# Designing an antibody Fv against chaperone protein DnaJ

The target was DnaJ from Cyanophyceae: MFTRDKMNILSEITISYLQAILGCTVAVDTVDGEQELSIPAGTQPNTILTLENLGVPKLGNDAIRGDHLITVKVDIPTRINAEERDLLEKLAHIKGQSHGKGGLEGFLGSLFHK

The starting Fv, numbered sequentially along each chain: VH: EVQLVESGGGLIQPGGSLRLSCAASGFTFSKYAMSWVRQAPGKGLEWVSVIWVSGKTNYADSVKGRFTISRDNSKNTLYLQMSSLRAEDTAVYYCARGLKRKESYWGQGTMVTVSS VL: DIQMTQSPFTLSASVGDRVTITCRASQSVFGKLNWYQQKPGKAPKLLIYAADTLQSGVPSRFSGSESGTDFTLTISSLQPEDFATYYCQQRYFAPSTFGQGTKVEIK

This is the structural model for those sequences.
Amino acid sequence: MFTRDKMNILSEITISYLQAILGCTVAVDTVDGEQELSIPAGTQPNTILTLENLGVPKLGNDAIRGDHLITVKVDIPTRINAEERDLLEKLAHIKGQSHGKGGLEGFLGSLFHK
Amino acid sequence: EVQLVESGGGLIQPGGSLRLSCAASGFTFSKYAMSWVRQAPGKGLEWVSVIWVSGKTNYADSVKGRFTISRDNSKNTLYLQMSSLRAEDTAVYYCARGLKRKESYWGQGTMVTVSS
Amino acid sequence: DIQMTQSPFTLSASVGDRVTITCRASQSVFGKLNWYQQKPGKAPKLLIYAADTLQSGVPSRFSGSESGTDFTLTISSLQPEDFATYYCQQRYFAPSTFGQGTKVEIK
């Protein structure tokens, strides 16, 4: 879905939290068709990525165009399976952020931090 | 009228090389991403490669390192250079234009047979 | 590569039947999923893009839906011209991938 702000075209793309951390390459729609968009590793939520010169052409001079501005939305899963939880808990332990089973507030994890 | 016409298919021995071409007409070729998709006899569709408007490329793992997609915008032609061909590369190879404004166009395909 | 798993692989149906084909993505593709119809000896034809949006010129008996990573193509009343093979394709990741296909055969 596109919207317009002066000569710029605005859209959003949703990526996973892993894509935001690790980086990725995805296809996005533009008024000139599908384009490749590279998402840098470490991209923050609501970062605006620019596809230069893919916006609205200036009236009377098609050589001058605005940009296509893409706001990055990051999806944080609300449900994870046991394997995913195990891997995330291991990562949290490595970073000194251990959490217990049963979500981010695991009962045992809370007890050990005191 | 949008047309995509593949050519260059044929019979080749394993380990051989072959270059496919796709002649495009009826649209501004340089403004579209272009893809190759293949289909082994009696099997499903398998995406092979894309070349973006920027010139960047992506490949399926099954062909990475062996196939090279390229384009010549002045000739409105898409290419697929295939090397180190294997029996499992036997397929009809389709040229497909990237989607724009809900439009999808495919060629009729060219057959590549890799056999001893 | 992301895996697209279609089911069933083969489906027998009669004219007038309601037909449902499913496609599951191994990762979120955020609605960037197409459905194609292919008849023997022909290139695939786009039916549905963006998971649920009907391509121009495609009969309204075709529809698509999504729930998470599960996608469904439905033909509400199968017609003789609908006997074909159907493929899903994700277009979110580069590289793109197709499902294995579902052949719809006359009963």
């Amino acid at each position: 879905m596109f919207t317009r702000d002066k000569m710029n075209i605005l859209s959003e793309i949703t990526i996973s939290y892993l894509q935001a951390i690790l980086g990725c390459t995805v296809a996005v729609d533009t008024v000139d068709g599908e384009q490749e968009l590279s998402i840098p590793a470490g991209t923050q939520p609501n970062t605006i990525l620019t596809l230069e010169n893919l916006g609205v052409p200036k009236l009377g001079n098609d050589a001058i165009r605005g940009d296509h501005l893409i706001t990055v939305k990051v999806d944080i899963p609300t449900r994870i399976n046991a394997e995913e939880r195990d891997l995330l808990e291991k990562l949290a332990h490595i970073k000194g952020q251990s959490h217990g089973k049963g979500g981010l507030e695991g009962f045992l994890g809370s007890l050990f931090h005191k | 009228e949008v047309q995509l016409v593949e050519s260059g298919g044929g019979l080749i021995q394993p380990g051989g090389s072959l270059r496919l071409s796709c002649a495009a007409s009826g649209f501004t070729f340089s403004k579209y991403a272009m893809s190759w998709v293949r289909q082994a006899p009696g099997k499903g569709l398998e995406w092979v490669s894309v070349i973006w408007v920027s010139g960047k490329t992506n490949y399926a793992d099954s062909v990475k390192g062996r196939f090279t997609i390229s384009r010549d915008n002045s000739k409105n032609t898409l290419y697929l250079q295939m090397s180190s061909l294997r029996a499992e590369d036997t397929a009809v190879y389709y040229c497909a234009r990237g989607l724009k404004r809900k439009e999808s166009y495919w060629g009729q395909g060219t057959m590549v047979t890799v056999s001893s | 590569d992301i895996q697209m798993t279609q089911s069933p692989f083969t489906l027998s149906a009669s004219v007038g039947d309601r037909v449902t084909i499913t496609c599951r993505a191994s990762q979120s593709v955020f609605g960037k999923l197409n459905w194609y119809q292919q008849k023997p000896g022909k290139a695939p034809k786009l039916l549905i893009y963006a998971a649920d949006t009907l391509q121009s010129g495609v009969p309204s008996r075709f529809s698509g839906s999504e729930s998470g990573t599960d996608f469904t193509l439905t033909i509400s009343s199968l017609q003789p011209e609908d006997f074909a093979t159907y493929y899903c394709q994700q277009r979110y990741f580069a590289p793109s991938t197709f499902g294995q296909g579902t052949k719809v055969e006359i009963k």

All structures and binding effects here were computed, so experiments might show something different.

## The light-chain loops and heavy-chain Trp52

Predicted affinity following light-chain Phe30Ile/Arg91His/Tyr92Leu turned out far lower than at the start. Phe30 had rested against target Thr14, Ile15 and Asp75, Arg91 had paired with target Glu34, and Tyr92 had hydrogen-bonded to target Thr14, Gln19 and Ala27. The design had no reliable pose, and no single edit could be blamed.

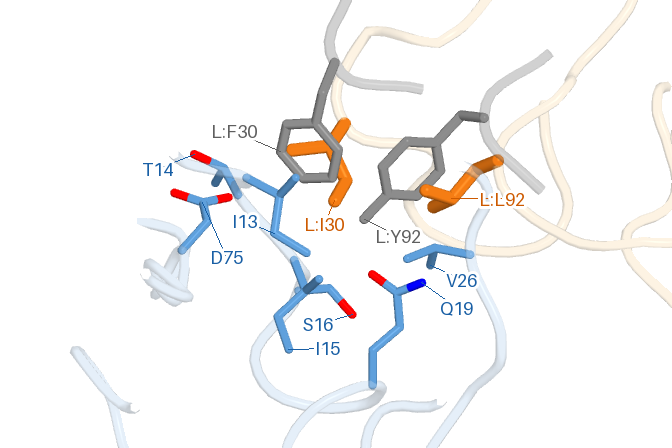
Light-chain Tyr92Leu/Phe30Ile near target Thr14, Ile15 and Gln19, with old side chains gray, new ones orange and target residues blue. The close-ups each come from a single predicted structure, whose polar contacts are dashed; the description keeps to bonds found in a majority of the models.

Heavy-chain Trp52Leu, compared with the running best, produced much looser predicted binding. This CDR-H2 tryptophan had lain across target Glu34, Gln35 and Glu36. Leucine could not be placed with confidence, but was probably too small to cover that strand.

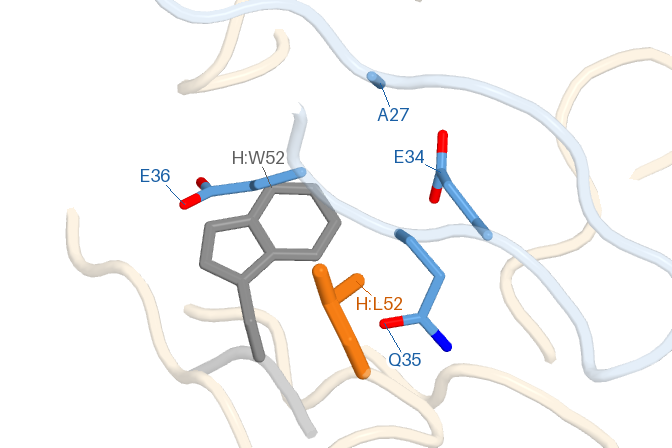
Heavy-chain Trp52Leu beside target Glu34, Gln35 and Glu36.

Light-chain Arg91Asn lowered predicted affinity. The new pose was uncertain, but a short, neutral asparagine could not reproduce the salt bridge from this CDR-L3 arginine to target Glu34, a likely reason for the loss.

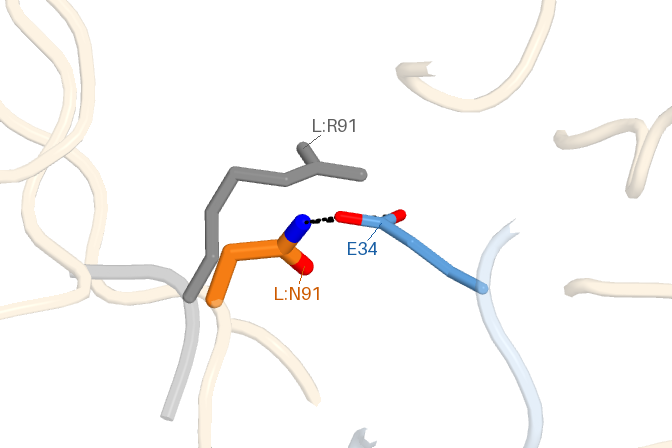
Light-chain Arg91Asn beside target Glu34.

## CDR-H3 and the surrounding loops

Heavy-chain Trp52Glu/Gly98Leu/Lys100Ile was predicted to destabilize the complex greatly. In CDR-H3, Gly98 had grazed target Glu34, while Lys100 had leaned on target Asp32 and Gly33. No dependable pose emerged. Besides removing the tryptophan ring, the edits made the binder more negative opposite an acidic patch, which may have repelled it.

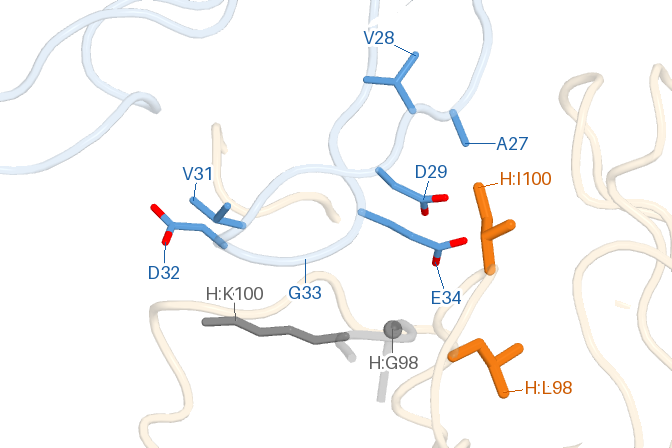
Heavy-chain Lys100Ile/Gly98Leu, laid onto the earlier pose, near target Asp32, Gly33 and Glu34.

Following heavy-chain Trp52His/Leu99Lys with light-chain Tyr92Glu, the complex showed impaired predicted binding. Leu99 had shared a backbone hydrogen bond with target Glu34, and Tyr92 had covered target Ile13, Gln19 and Val26. The new contacts were unresolved, though losing two large rings plausibly cost packing.

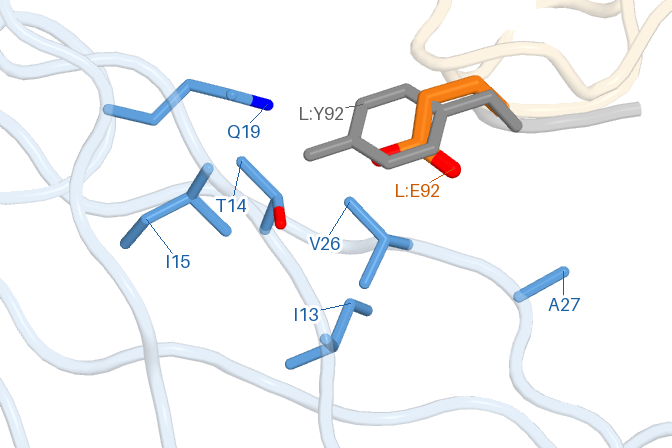
Light-chain Tyr92Glu, laid onto the earlier pose, near target Ile13, Gln19 and Val26.

Modelled affinity following heavy-chain Trp52Arg with light-chain Tyr92Gln/Ala94Met turned out lower. The same two rings were replaced, along with an alanine that had only brushed target Thr25. The pose was unreliable, and methionine's own effect could not be separated out.

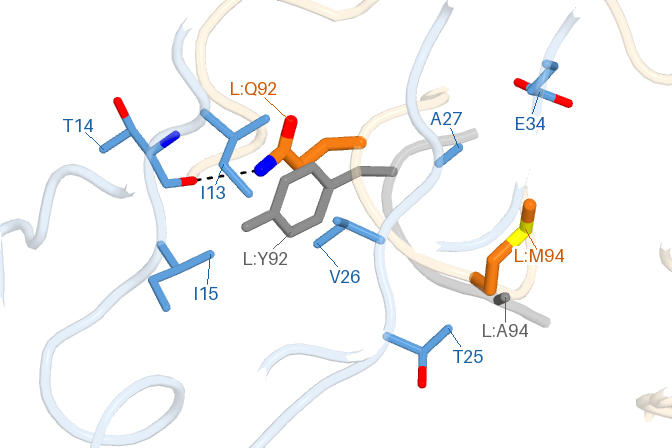
Light-chain Tyr92Gln/Ala94Met near target Ile13, Thr25 and Val26.

Heavy-chain Lys100Arg with light-chain Phe30Met/Phe93Gly produced looser predicted binding than the running best. The positive charge remained, but Phe30's ring against target Ile15 was gone, as was Phe93, which had skimmed target Gln19 and Thr25. Glycine may also have loosened CDR-L3, although there was no trustworthy pose to check.

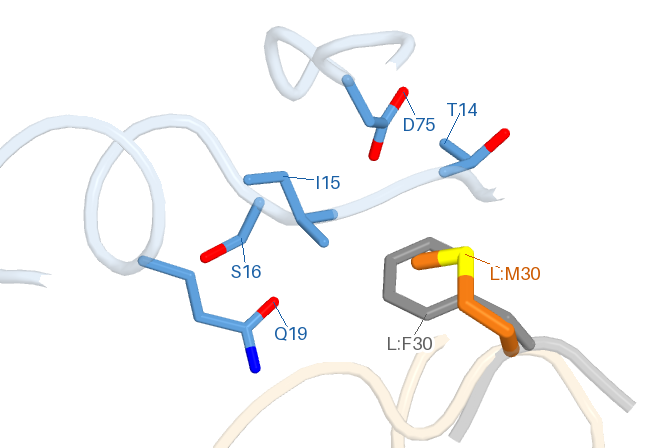
Light-chain Phe30Met near target Thr14, Ile15 and Asp75.

## Around target Glu34

Heavy-chain Trp52Lys sharply lowered predicted affinity. A positive charge might seem suited to target Glu34 and Glu36, yet lysine, like leucine, gave no settled pose. Together these single edits suggested that the site depended on tryptophan's broad, flat surface.

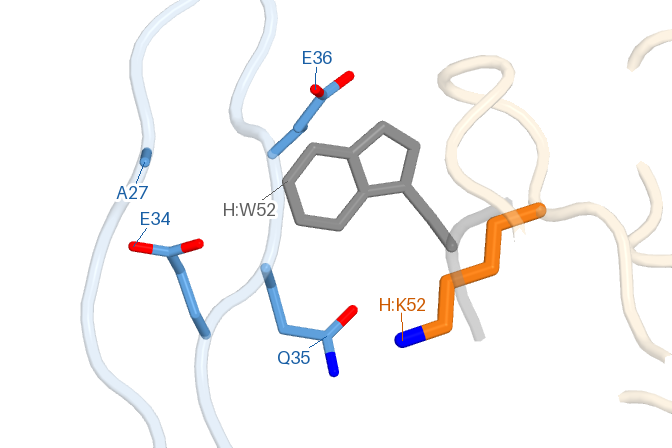
Heavy-chain Trp52Lys beside target Glu34, Gln35 and Glu36.

The computed outcome of light-chain Arg91His was a less stable complex. Its geometry was uncertain, but histidine is shorter than arginine and mostly uncharged at neutral pH. As with asparagine, the salt bridge to target Glu34 was probably lost.

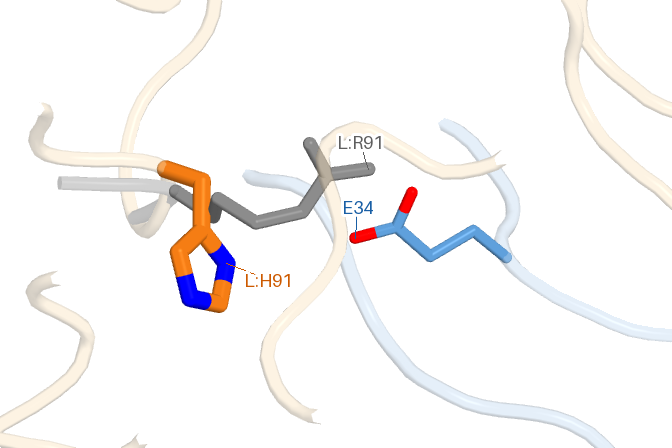
Light-chain Arg91His beside target Glu34.

## The third loop of each chain

Following light-chain Phe93Tyr, the complex showed essentially unchanged predicted binding. Where phenylalanine had made little contact, tyrosine nestled against target Ile15, Gln19, Cys24 and Val26 and hydrogen-bonded to the target Ser16 backbone. However, light-chain Tyr92 lost its contacts with target Ile13 and Gln19, perhaps cancelling the gain. The starting design remained the running best.

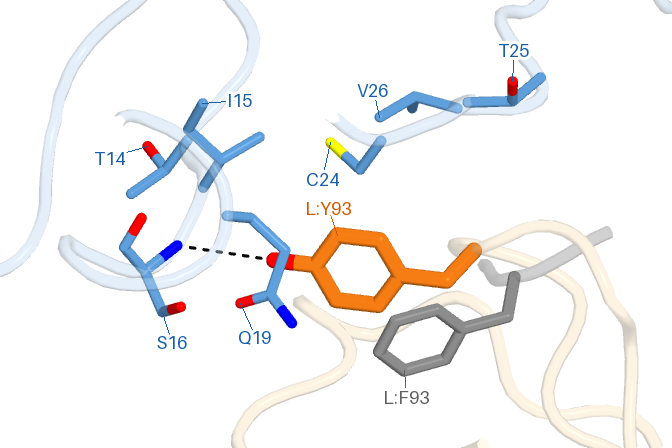
Light-chain Phe93Tyr among target Ile15, Ser16, Gln19 and Val26.

Predicted affinity following heavy-chain Leu99Asp turned out far higher, and this became the running best. Both residues made a hydrogen bond involving backbone with target Glu34, so the local contact did not explain the gain. Elsewhere, heavy-chain Lys31 gained a salt bridge to target Asp32, and heavy-chain Trp52 reached target Ala27. Heavy-chain Val53 moved from target Gln35 to Gly33, while heavy-chain Lys100 released target Asp32 and Gly33. The loops may have settled into a better fit.

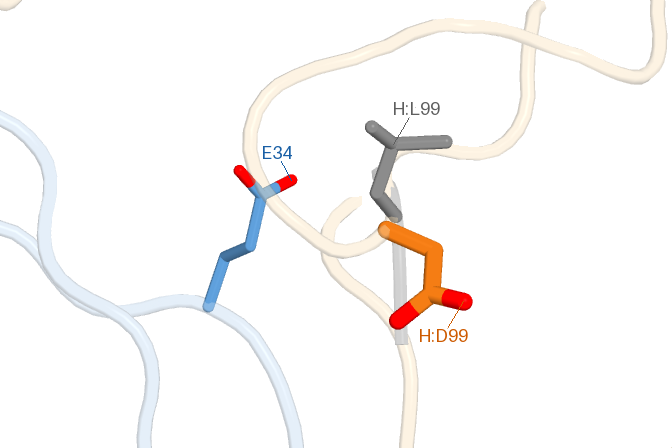
Heavy-chain Leu99Asp beside target Glu34.

## Along the target's strands

Heavy-chain Tyr32Thr with light-chain Phe30Tyr/Tyr92Trp produced much looser predicted binding than the new running best. Heavy-chain position 32 stayed marginal. Light-chain Tyr30 hydrogen-bonded to the target Ser16 backbone but left target Thr14 and Asp75, while light-chain Trp92 lacked tyrosine's hydrogen bonds to target Thr14 and Gln19. The bulkier side chains may have fitted poorly.

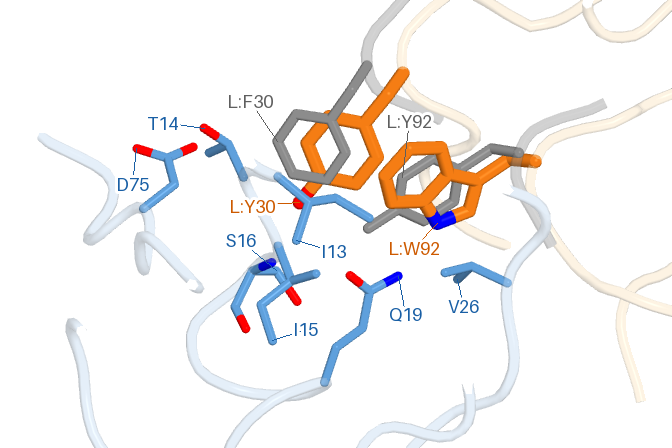
Light-chain Tyr92Trp/Phe30Tyr near target Thr14, Ser16 and Gln19.

Heavy-chain Val53Pro lowered predicted affinity greatly. Valine had touched target Gly33 and bonded backbone to backbone with target Glu34. Proline, which lacks an amide hydrogen, merely rested against target Glu34 and Gln35. Heavy-chain Lys31, Ser54 and Asp99 also lost polar contacts, suggesting a wider disturbance.

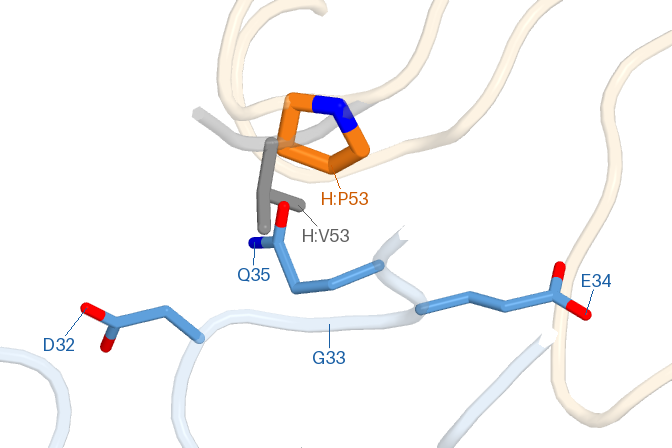
Heavy-chain Val53Pro near target Gly33, Glu34 and Gln35.

Heavy-chain Gly98Leu/Lys100Ile with light-chain Ala94Gly was predicted to destabilize the complex severely. In the running best, both heavy-chain residues scarcely reached the target, whereas Ala94 lay against target Thr25 and hydrogen-bonded to its backbone. No firm pose resulted, so altered loop shape was only a possible explanation.

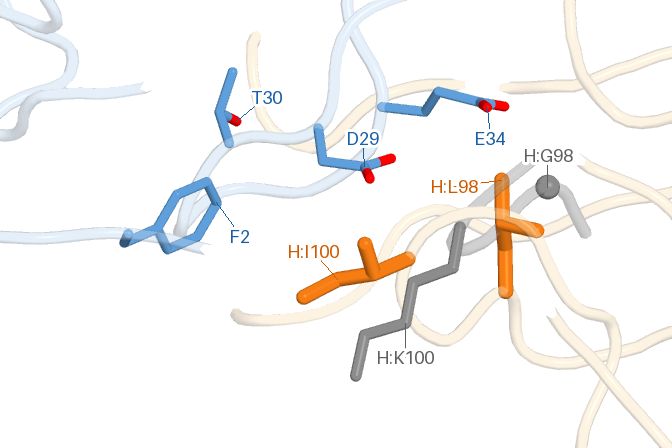
Heavy-chain Lys100Ile/Gly98Leu near target Asp29, Thr30 and Glu34.

## CDR-H2 and CDR-L3

Following heavy-chain Ser54Leu, the complex showed about the same predicted binding, and the edit was not kept. Serine's hydrogen bonds to target Gln35 gave way to packing against target Gln35 and Leu54, apparently an even trade.

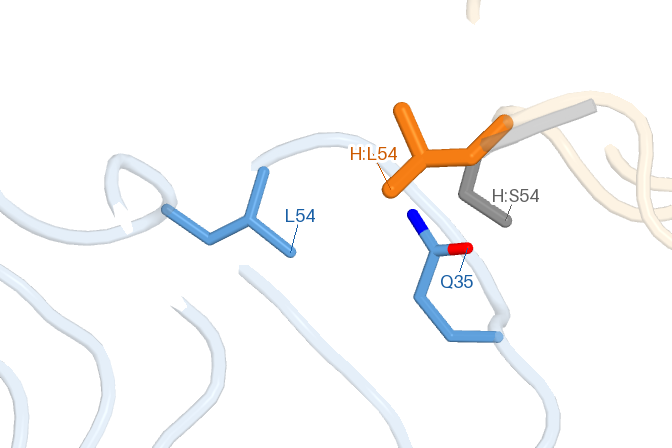
Heavy-chain Ser54Leu beside target Gln35 and Leu54.

Predicted affinity following heavy-chain Ser54Leu with light-chain Tyr92His/Ala94Ile turned out higher, and all three edits joined the running best. Leucine packed as before, this time retaining a backbone hydrogen bond with target Gln35. His92 kept the bonds to target Thr14 and Ala27 and touched target Ile13, but gave up target Gln19 and Val26. Ile94 held target Thr25 and extended to target Val26 and Glu36.

Light-chain Phe93 also gained contact with target Ile15, while heavy-chain Lys31 lost its salt bridge and light-chain Phe30 left target Ser16. Since leucine alone had changed little, the light-chain edits probably contributed, though neither was tested separately.

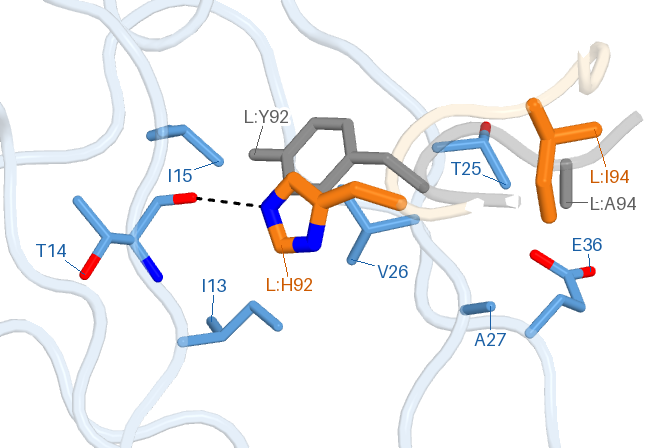
Light-chain Tyr92His/Ala94Ile near target Thr14, Thr25, Val26 and Glu36.

Heavy-chain Lys56Arg produced predicted binding roughly equivalent to the running best and was not kept. Arginine preserved lysine's packing and salt bridge with target Glu36, suggesting that either cation served. Light-chain His92 also gained contact with target Val26, without evident benefit.

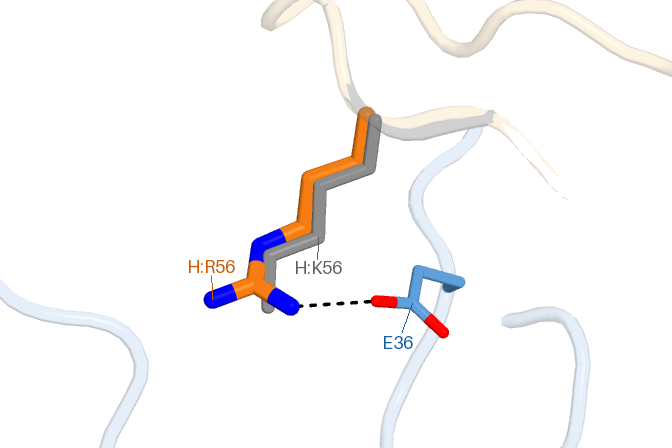
Heavy-chain Lys56Arg beside target Glu36.

## The whole interface

The best design, predicted to bind far better than the start, carried heavy-chain Ser54Leu/Leu99Asp and light-chain Tyr92His/Ala94Ile: VH: EVQLVESGGGLIQPGGSLRLSCAASGFTFSKYAMSWVRQAPGKGLEWVSVIWVLGKTNYADSVKGRFTISRDNSKNTLYLQMSSLRAEDTAVYYCARGDKRKESYWGQGTMVTVSS VL: DIQMTQSPFTLSASVGDRVTITCRASQSVFGKLNWYQQKPGKAPKLLIYAADTLQSGVPSRFSGSESGTDFTLTISSLQPEDFATYYCQQRHFIPSTFGQGTKVEIK

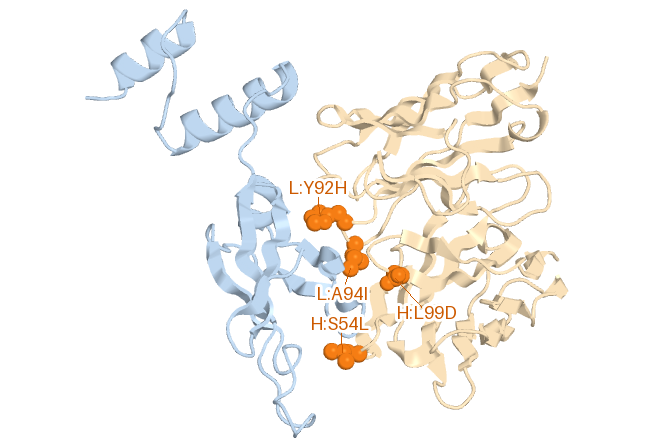
The final complex, with the target pale blue, the binder pale orange and side chains that differ from the start as orange spheres.

Against the target's acidic stretch from Asp29 to Glu36, the predictions favored a broad ring at heavy-chain 52, arginine at light-chain 91 and either lysine or arginine at heavy-chain 56. Heavy-chain Arg101, never edited, paired with target Asp29. Charge matching was an incomplete guide, since aspartate at heavy-chain 99 gave the largest predicted gain.

Along target Ile13 to Ala27, the predictions favored phenylalanine at light-chain 30, an aromatic ring at 93, and a hydrogen-bonding histidine at 92 combined with a branched, hydrophobic isoleucine at 94.

They disfavored replacing heavy-chain Trp52, neutralizing light-chain Arg91 and putting proline at heavy-chain 53. Designs containing heavy-chain Gly98Leu/Lys100Ile, or tryptophan or a nonaromatic residue at light-chain 92, also fared poorly, though these edits were seen only in combinations.